# Mutations in a minibinder against an Emticicia LytTR domain protein

The target is an HTH LytTR-type domain-containing protein from Emticicia, possibly a single domain of it: MKDINYTSMKTNFPMNPSLTLRFLVGGKSKFVRPEEVIFLESKINYTILYLTNGRTYLSARNLQVYENKLMVLPYFFRIHRGIIINMLQIEKIKLDKLSGSVLLQSGEELCISRRRIKEFEARYNAI

The starting design is a minibinder of 83 residues: MLTMEELLENGRRYLAGELSAEDKHAAAEASLQYVEALKSRSRDPRQRRRAKRISRRLIHAYEDDDPETFLAALEDLGEVAAE

The two are predicted to dock like this:
């Protein structure tokens, strides 16, 4: 059993320093840098973005829109159809042959789909 | 989860200019959660399609700070929920 506590040090990843995510709040654009993101969650008709400062944003765009924008960065990973995490925000990882979860620095514990576990581990170790 | 009457009261307060930014966010989230619950329990495809259209109106009205559209969507949601 792997109860591996990978502590990720937050770093500046300048591979795409102009990348921001845009949200509309009260008719005004708000821009979020990827390093501010802990995870994104798909709901049926909207997406919730969870930030390091404890704030959330709501978006009419589906999760796939954000995955497409974020796929150029090596540290975002879609752990199942409903969740994209920032792997630099992981506090702890718990892996088993048939199950896995991550504890994020927000305190959220999220399950990795069984089919994604091997790819997750490979991607996390490569960053 | 809020009741439909509580959601409508949030909408009326939004239209009246009585909600802070935090309260607008909470009202939008509560309304969208209600739509999700309605879609989850409905066996009527027409009801599910109408609920989905209403959720789009709600999130866009919130994004645009448009309380008139937001309240109108909630009123339609009340009609759909009563079916």
């Amino acid at each position: 059993m792997k109860d591996i506590n990978y502590t990720s040090m937050k770093t500046n990843f300048p591979m795409n320093p102009s990348l921001t995510l845009r949200f509309l709040v009260g008719g005004k654009s708000k821009f979020v840098r990827p390093e501010e993101v802990i995870f994104l969650e798909s709901k049926i008709n909207y997406t919730i973005l969870y930030l390091t400062n404890g704030r959330t944003y709501l978006s009419a765009r589906n999760l796939q829109v954000y995955e497409n924008k974020l796929m150029v960065l090596p540290y975002f990973f879609r752990i199942h159809r409903g969740i994209i995490i920032n792997m630099l925000q992981i506090e702890k990882i718990k892996l088993d042959k048939l199950s896995g979860s991550v504890l994020l620095q927000s305190g959220e514990e999220l399950c990795i789909s069984r089919r994604r576990i091997k790819e997750f581990e490979a991607r996390y170790n490569a960053i | 989860m809020l009741t439909m009457e509580e959601l409508l009261e949030n909408g009326r307060r939004y239209l009246a200019g009585e909600l802070s930014a935090e309260d607008k966010h909470a009202a939008a989230e509560a309304s969208l959660q209600y739509v999700e619950a309605l879609k989850s329990r409905s066996r009527d495809p027409r009801q599910r399609r109408r609920a989905k259209r209403i959720s789009r109106r709600l999130i866009h009205a919130y994004e645009d700070d448009d309380p008139e559209t937001f309240l109108a969507a909630l009123e339609d949601l009340g009609e759909v929920a009563a079916e």

The site combines target strands, which carry L24, V25, K43, Y46 and T56 through S59, with loops bearing G26, G27, I44, N45 and A60. The binder meets it mainly through helices 2 and 3. All structures and binding effects described here are computed, and none is measured.

Each mutant is made from, and compared with, the reference, meaning the best design so far. Residues belong to the binder unless marked as the target's.

## D65S

D65 lies in a loop, against target G26. Serine leaves predicted binding about the same and is not adopted. It keeps the contact, which suggests that the carboxylate adds little here.

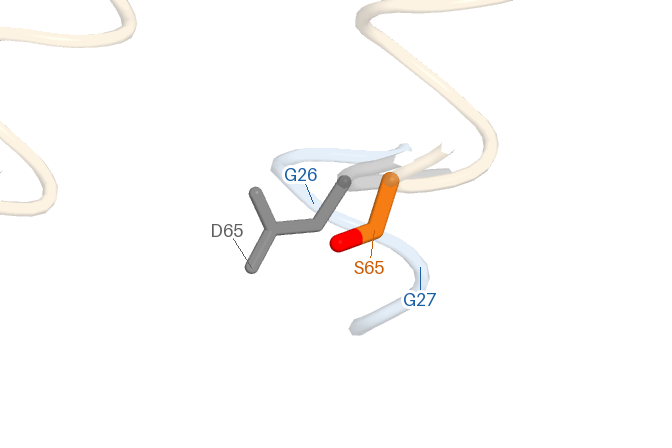
D65S beside target G26 and G27, with the old side chain gray, the new one orange and target residues blue. Here and below, any dashes link polar atoms that lie close in one sampled model; a bond that most other predictions lack is treated as absent in the text.

## Y62L

Y62, on helix 3, rests on target L58. The leucine mutant is expected to be a weaker binder. L62 makes a backbone hydrogen bond with target G26 but gives up target L58, while E36 and K39 lose target I44. The aromatic ring probably covers the hydrophobic strand better than the shorter leucine.

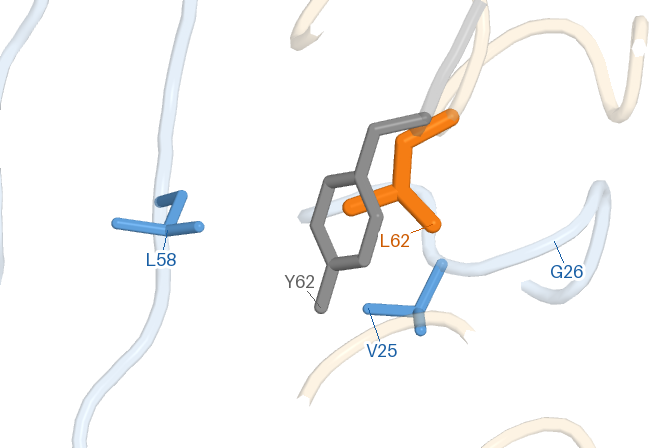
Y62L with target V25, G26 and L58.

## I59Y

I59, on helix 3, nestles among target Y46, L58, S59 and A60. Tyrosine is predicted to impair binding severely. No reliable pose emerges, plausibly because the ring is too large for this space.

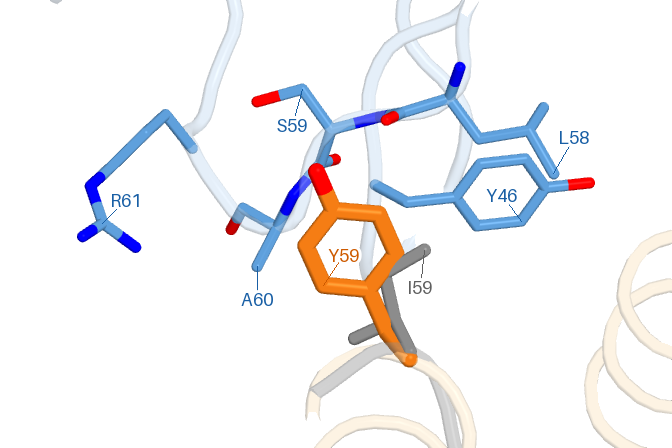
I59Y laid onto the reference pose, near target Y46, L58, S59 and A60.

## E29S

E29, on helix 2, only grazes target I48 and L58. With serine the modelled interface improves, and this mutant becomes the reference. S29 itself hardly reaches target L58, but H25 gains a hydrogen bond to the backbone of target T56. Removing a long, charged group beside hydrophobic residues may let the helix settle more favorably.

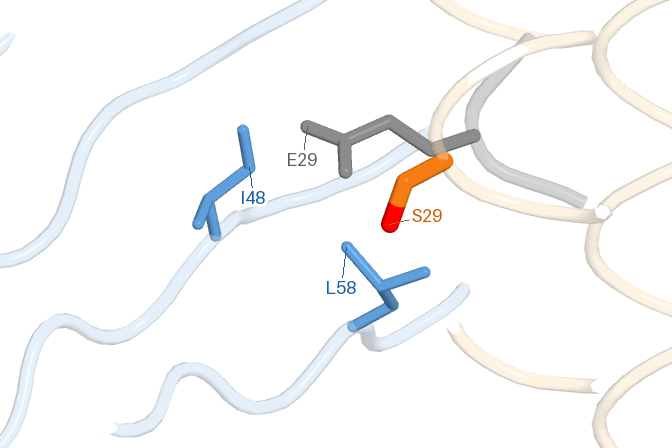
E29S near target I48 and L58.

## L32R+K52R

L32, on helix 2, lies against target Y46. K52, on helix 3, contacts target I44 and N45, hydrogen-bonding to the latter through its backbone. The double mutant is expected to be a much weaker binder and cannot be placed with confidence. A charge in place of the leucine is a likely cause, though the two effects are not separated.

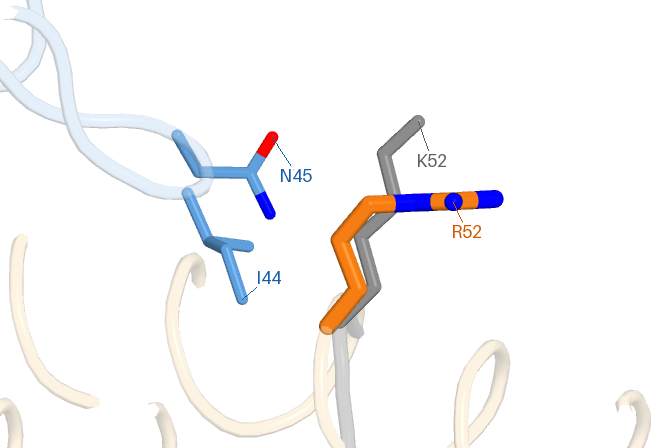
K52R laid onto the reference pose, beside target I44 and N45.

## I59L+E63P

I59 fits against target Y46 and L58 through A60. A turn further along helix 3, E63 touches target L24 and A60, hydrogen-bonds to the latter's backbone, and pairs its own backbone with target G26 and G27. Together the mutations are predicted to diminish binding greatly, leaving no dependable pose. Proline lacks an amide hydrogen and may distort the helix end, but leucine's different branching could also matter.

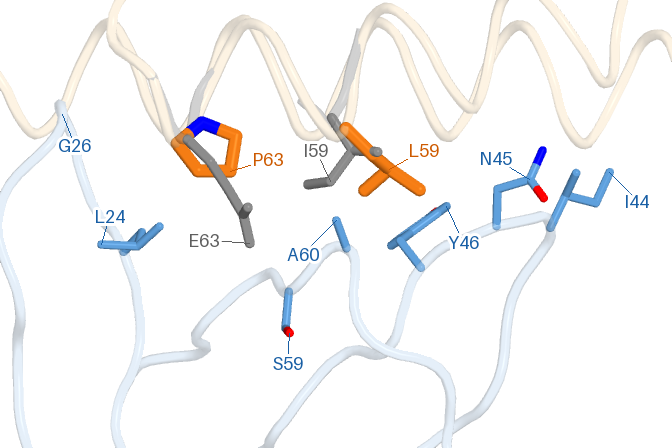
I59L+E63P laid onto the reference pose, with target L24, G26, Y46 and A60.

## E63L

Here E63 alone changes, at its contact with target L24, A60 and the glycine loop. The modelled interface deteriorates sharply, and the binder's placement becomes uncertain. Leucine suits a helix and can pack, so the loss points to a need for glutamate's polar tip.

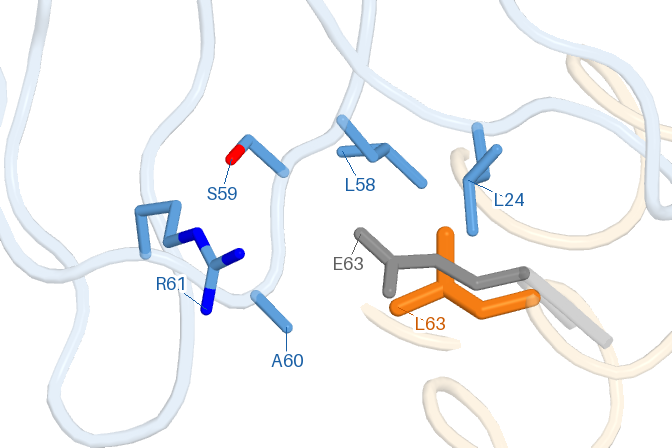
E63L near target L24, S59, A60 and R61.

## E36Y

E36, on helix 2, leans on target K43 and I44. Tyrosine is predicted to impair binding heavily. It touches the same residues, so the contacts alone do not explain the result. The loss of a negative charge near the target's lysine may contribute.

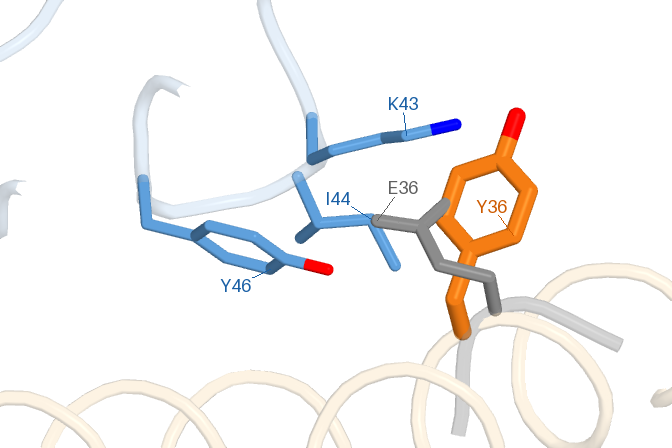
E36Y with target K43, I44 and Y46.

## S29I+E36G

On helix 2, S29 skims target L58 and E36 meets target K43 and I44. Predicted binding is essentially unchanged in the double mutant, and the reference stays. I29 now packs against target L58, G36 scarcely reaches target I44, and H25 loses its bond to the backbone of target T56. A gain at one position may offset a loss at the other.

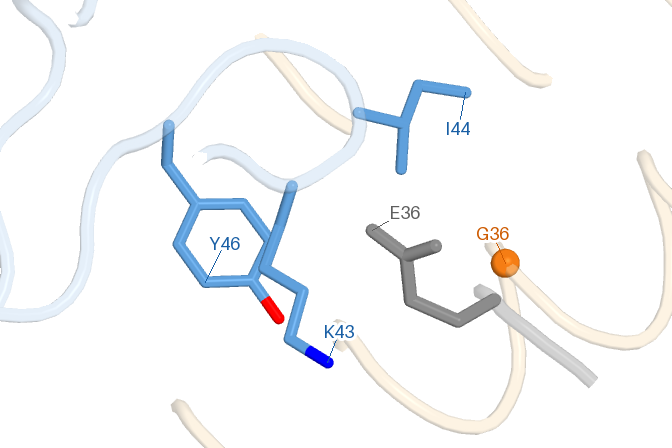
E36G near target K43, I44 and Y46.

## H25L

H25, on helix 2, hydrogen-bonds to the side chain and backbone of target T56 and lies on target L58. Leucine is expected to make a far weaker binder. The model finds no convincing pose, consistent with a side chain that can pack but cannot form those bonds.

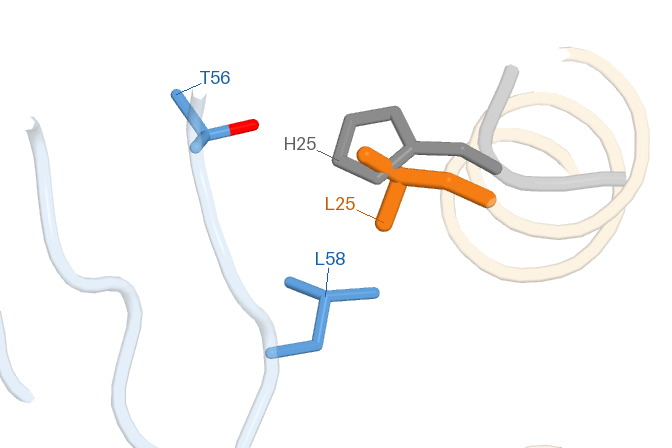
H25L beside target T56 and L58.

## L32A

This mutation trims the leucine that rests on target Y46. It is predicted to diminish binding drastically, and no well-defined complex results. Alanine favors helices and adds no charge, so lost hydrophobic packing is the simplest explanation.

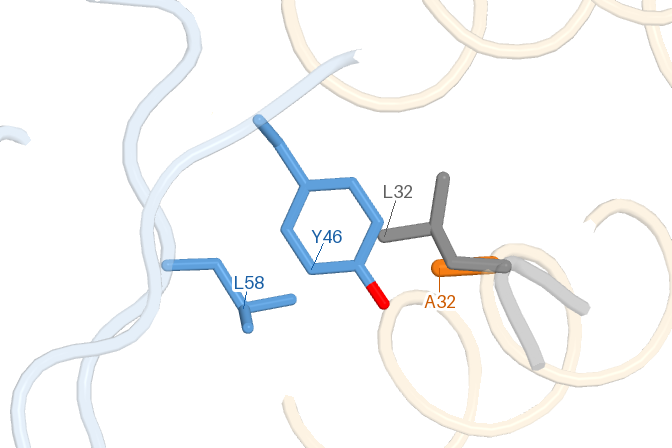
L32A with target Y46 and L58.

## Q33V

Q33, on helix 2, brushes target Y46. Valine is predicted to boost binding, and it joins S29 in the new reference. V33 has no lasting contact with the target. Elsewhere, Y62 gains target V25 and E63 gains target S59, while E36 loses its packing with target K43, and the hydrogen bonds from H25 to the target T56 side chain and from E63 to target G27 disappear. The benefit seems indirect, perhaps a small change in how the helices sit.

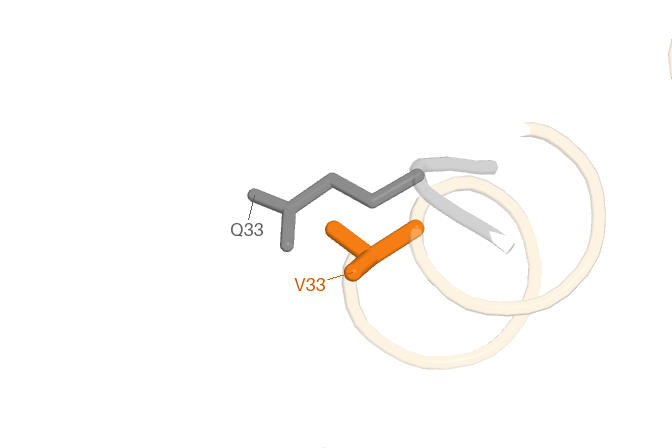
Q33V, with no target residue close enough to be drawn.

## E36G

In this reference E36 only lightly touches target K43 and Y46. With glycine, the modelled interface deteriorates markedly. G36 just grazes target I44. Although the hydrogen bonds lost with Q33V return, E22 loses a salt bridge to target R55, S55 a hydrogen bond to target N45, and Y62 its contact with target V25.

Glycine may loosen helix 2 as well as removing a charge. Its earlier tolerance could reflect compensation by I29 or the presence of Q33.

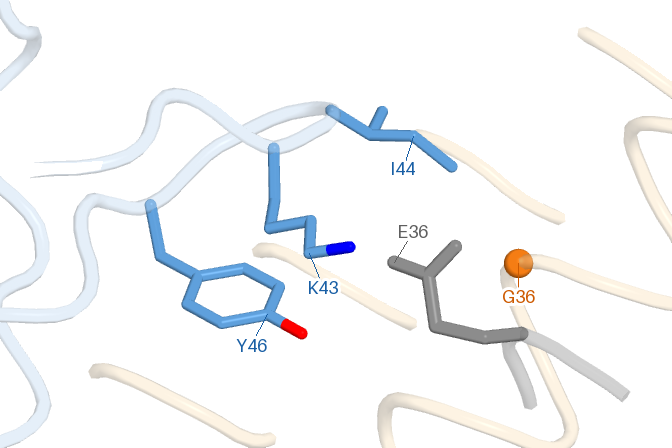
E36G beside target K43, I44 and Y46.

## H25L in the V33 background

H25 now contacts target V25 and L58 and still bonds to the backbone of target T56. Leucine is again predicted to impair binding severely, with no trustworthy pose. The same result in both backgrounds supports a need for hydrogen bonding here.

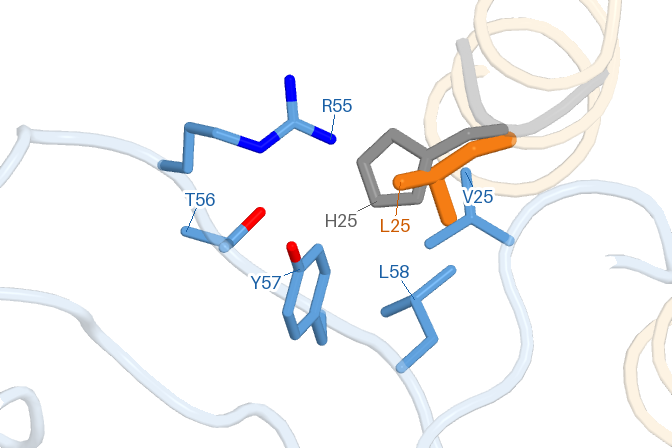
H25L laid onto the reference pose, near target V25, T56 and L58.

## L32G+I59F

L32 covers target Y46 and L58, while I59 meets target Y46, S59 and A60. This mutant is expected to be a much weaker binder. G32 is almost out of reach of target Y46, and F59 keeps target Y46 and A60 but loses target S59. The larger ring apparently cannot make up for the missing leucine, and it may carry its own cost.

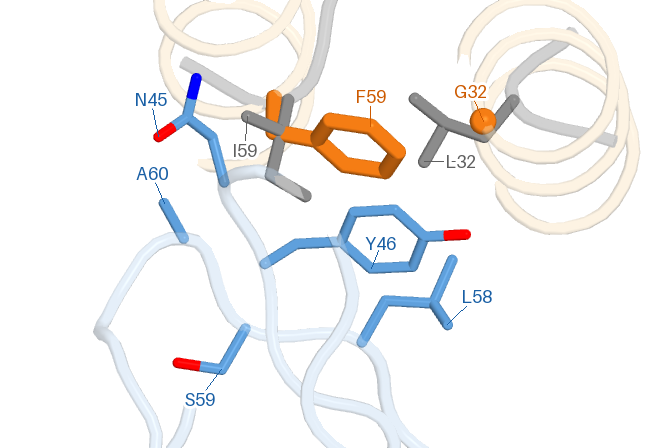
L32G+I59F with target Y46, L58, S59 and A60.

## S29A+E63N

S29 lies at the edge of target L58. E63 touches target L24, S59 and A60 and bonds to the backbone of the last. The pair of mutations is predicted to diminish binding. The pose shifts: N63 contacts target V25 and Y57 and hydrogen-bonds with target R55 and L58, A29 brushes target Y46, and H25 leaves target L58. The shorter, neutral asparagine may be unable to hold the original alignment, although A29 is not tested alone.

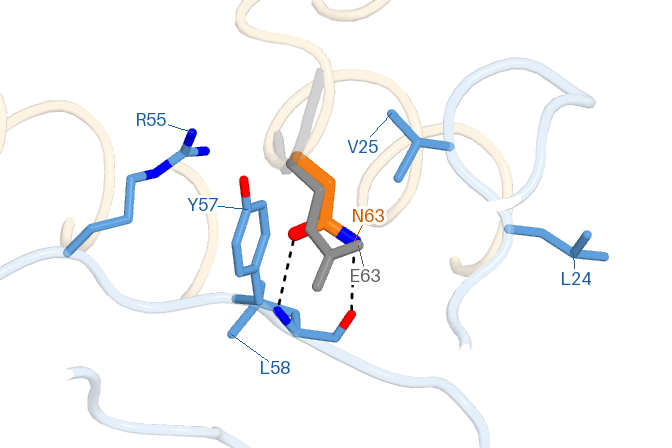
E63N with the reference binder laid onto the new pose, near target V25, R55, Y57 and L58.

## E63Q

Glutamine has nearly the shape of E63, which sits against target L24, S59 and A60. The modelled interface deteriorates greatly, with no secure placement of the binder. Length and polarity thus seem insufficient without the carboxylate. Attraction to nearby target R61 is conceivable, though no such salt bridge is established.

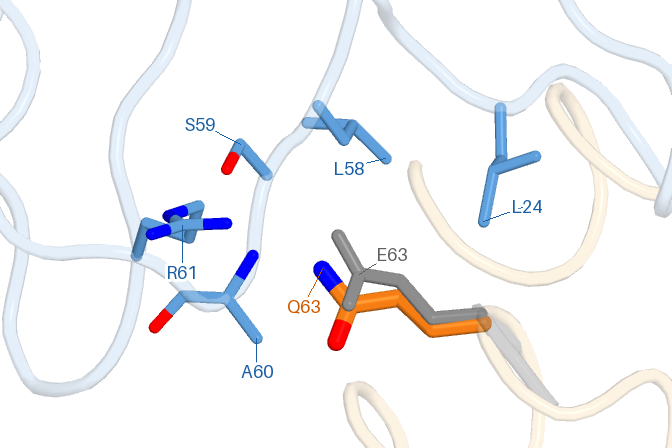
E63Q laid onto the reference pose, with target L24, S59, A60 and R61.

## H25Q+K39V

H25 touches target V25 and L58 and bonds to the backbone of target T56. Further along helix 2, K39 lies against target I44. These mutations are predicted to improve binding, and both enter the reference. Q25 preserves the hydrogen bond and the contact with target L58, and V39 still meets target I44. Glutamine may satisfy the strand backbone as histidine does, while valine may suit the target's isoleucine and remove a positive charge near target K43. Neither can be credited alone.

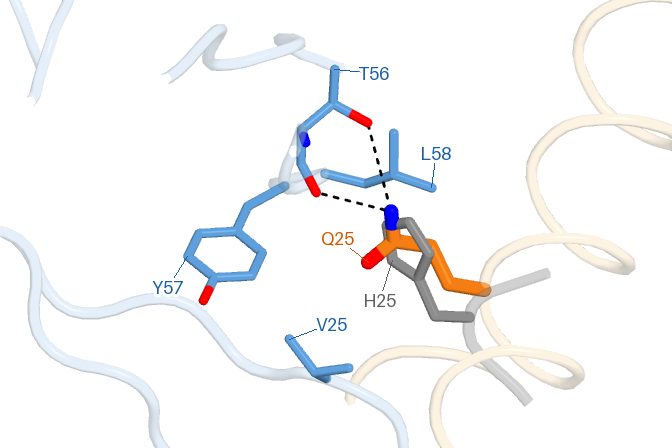
H25Q near target V25, T56 and L58.

## H60F+E63M

H60, on helix 3, touches target A60, to whose backbone E63 bonds while also contacting target L24 and S59. The double mutant is expected to be a far weaker binder. F60 stays on target A60. M63 keeps target L24 and makes a backbone bond with target G27, but loses target S59 and A60. The missing carboxylate is the likely cause, in line with the other mutations at position 63, though F60 may share the blame.

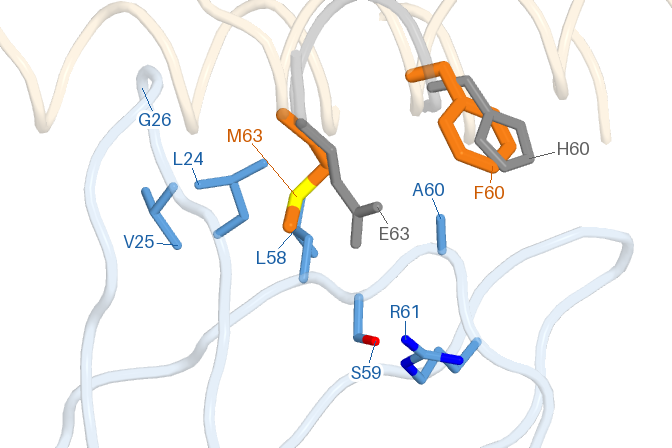
H60F+E63M with target L24, G26, S59 and A60.

## The final design and what the target wants

The best design carries H25Q+E29S+Q33V+K39V and is expected to be a much stronger binder than the start: MLTMEELLENGRRYLAGELSAEDKQAAASASLVYVEALVSRSRDPRQRRRAKRISRRLIHAYEDDDPETFLAALEDLGEVAAE

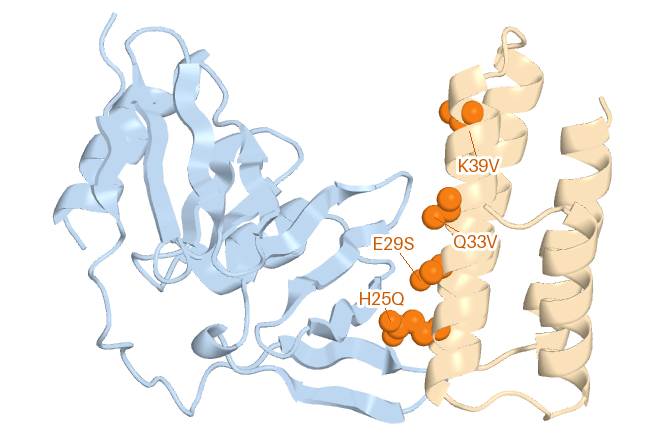
The final complex, with the target pale blue, the binder pale orange and side chains that differ from the start as orange spheres.

The predictions favor a closely fitted hydrophobic center over target Y46 and L58, with leucine at binder position 32, isoleucine at 59 and tyrosine at 62. Beside it they favor polar side chains that bond to the target's backbone: glutamine or histidine at 25 for target T56, and glutamate at 63 for target A60. K52, S55 and R56 add hydrogen bonds to target N45, and E36 bonds to target Y46.

At the margins the models prefer compact, uncharged residues, namely serine at 29, valine at 33 and, together with Q25, valine at 39. Position 65 accepts aspartate or serine. The predictions argue against shrinking L32 or Y62, placing an aromatic ring at 59 or leucine at 25, changing E36 alone to glycine or tyrosine, and replacing E63, even with glutamine.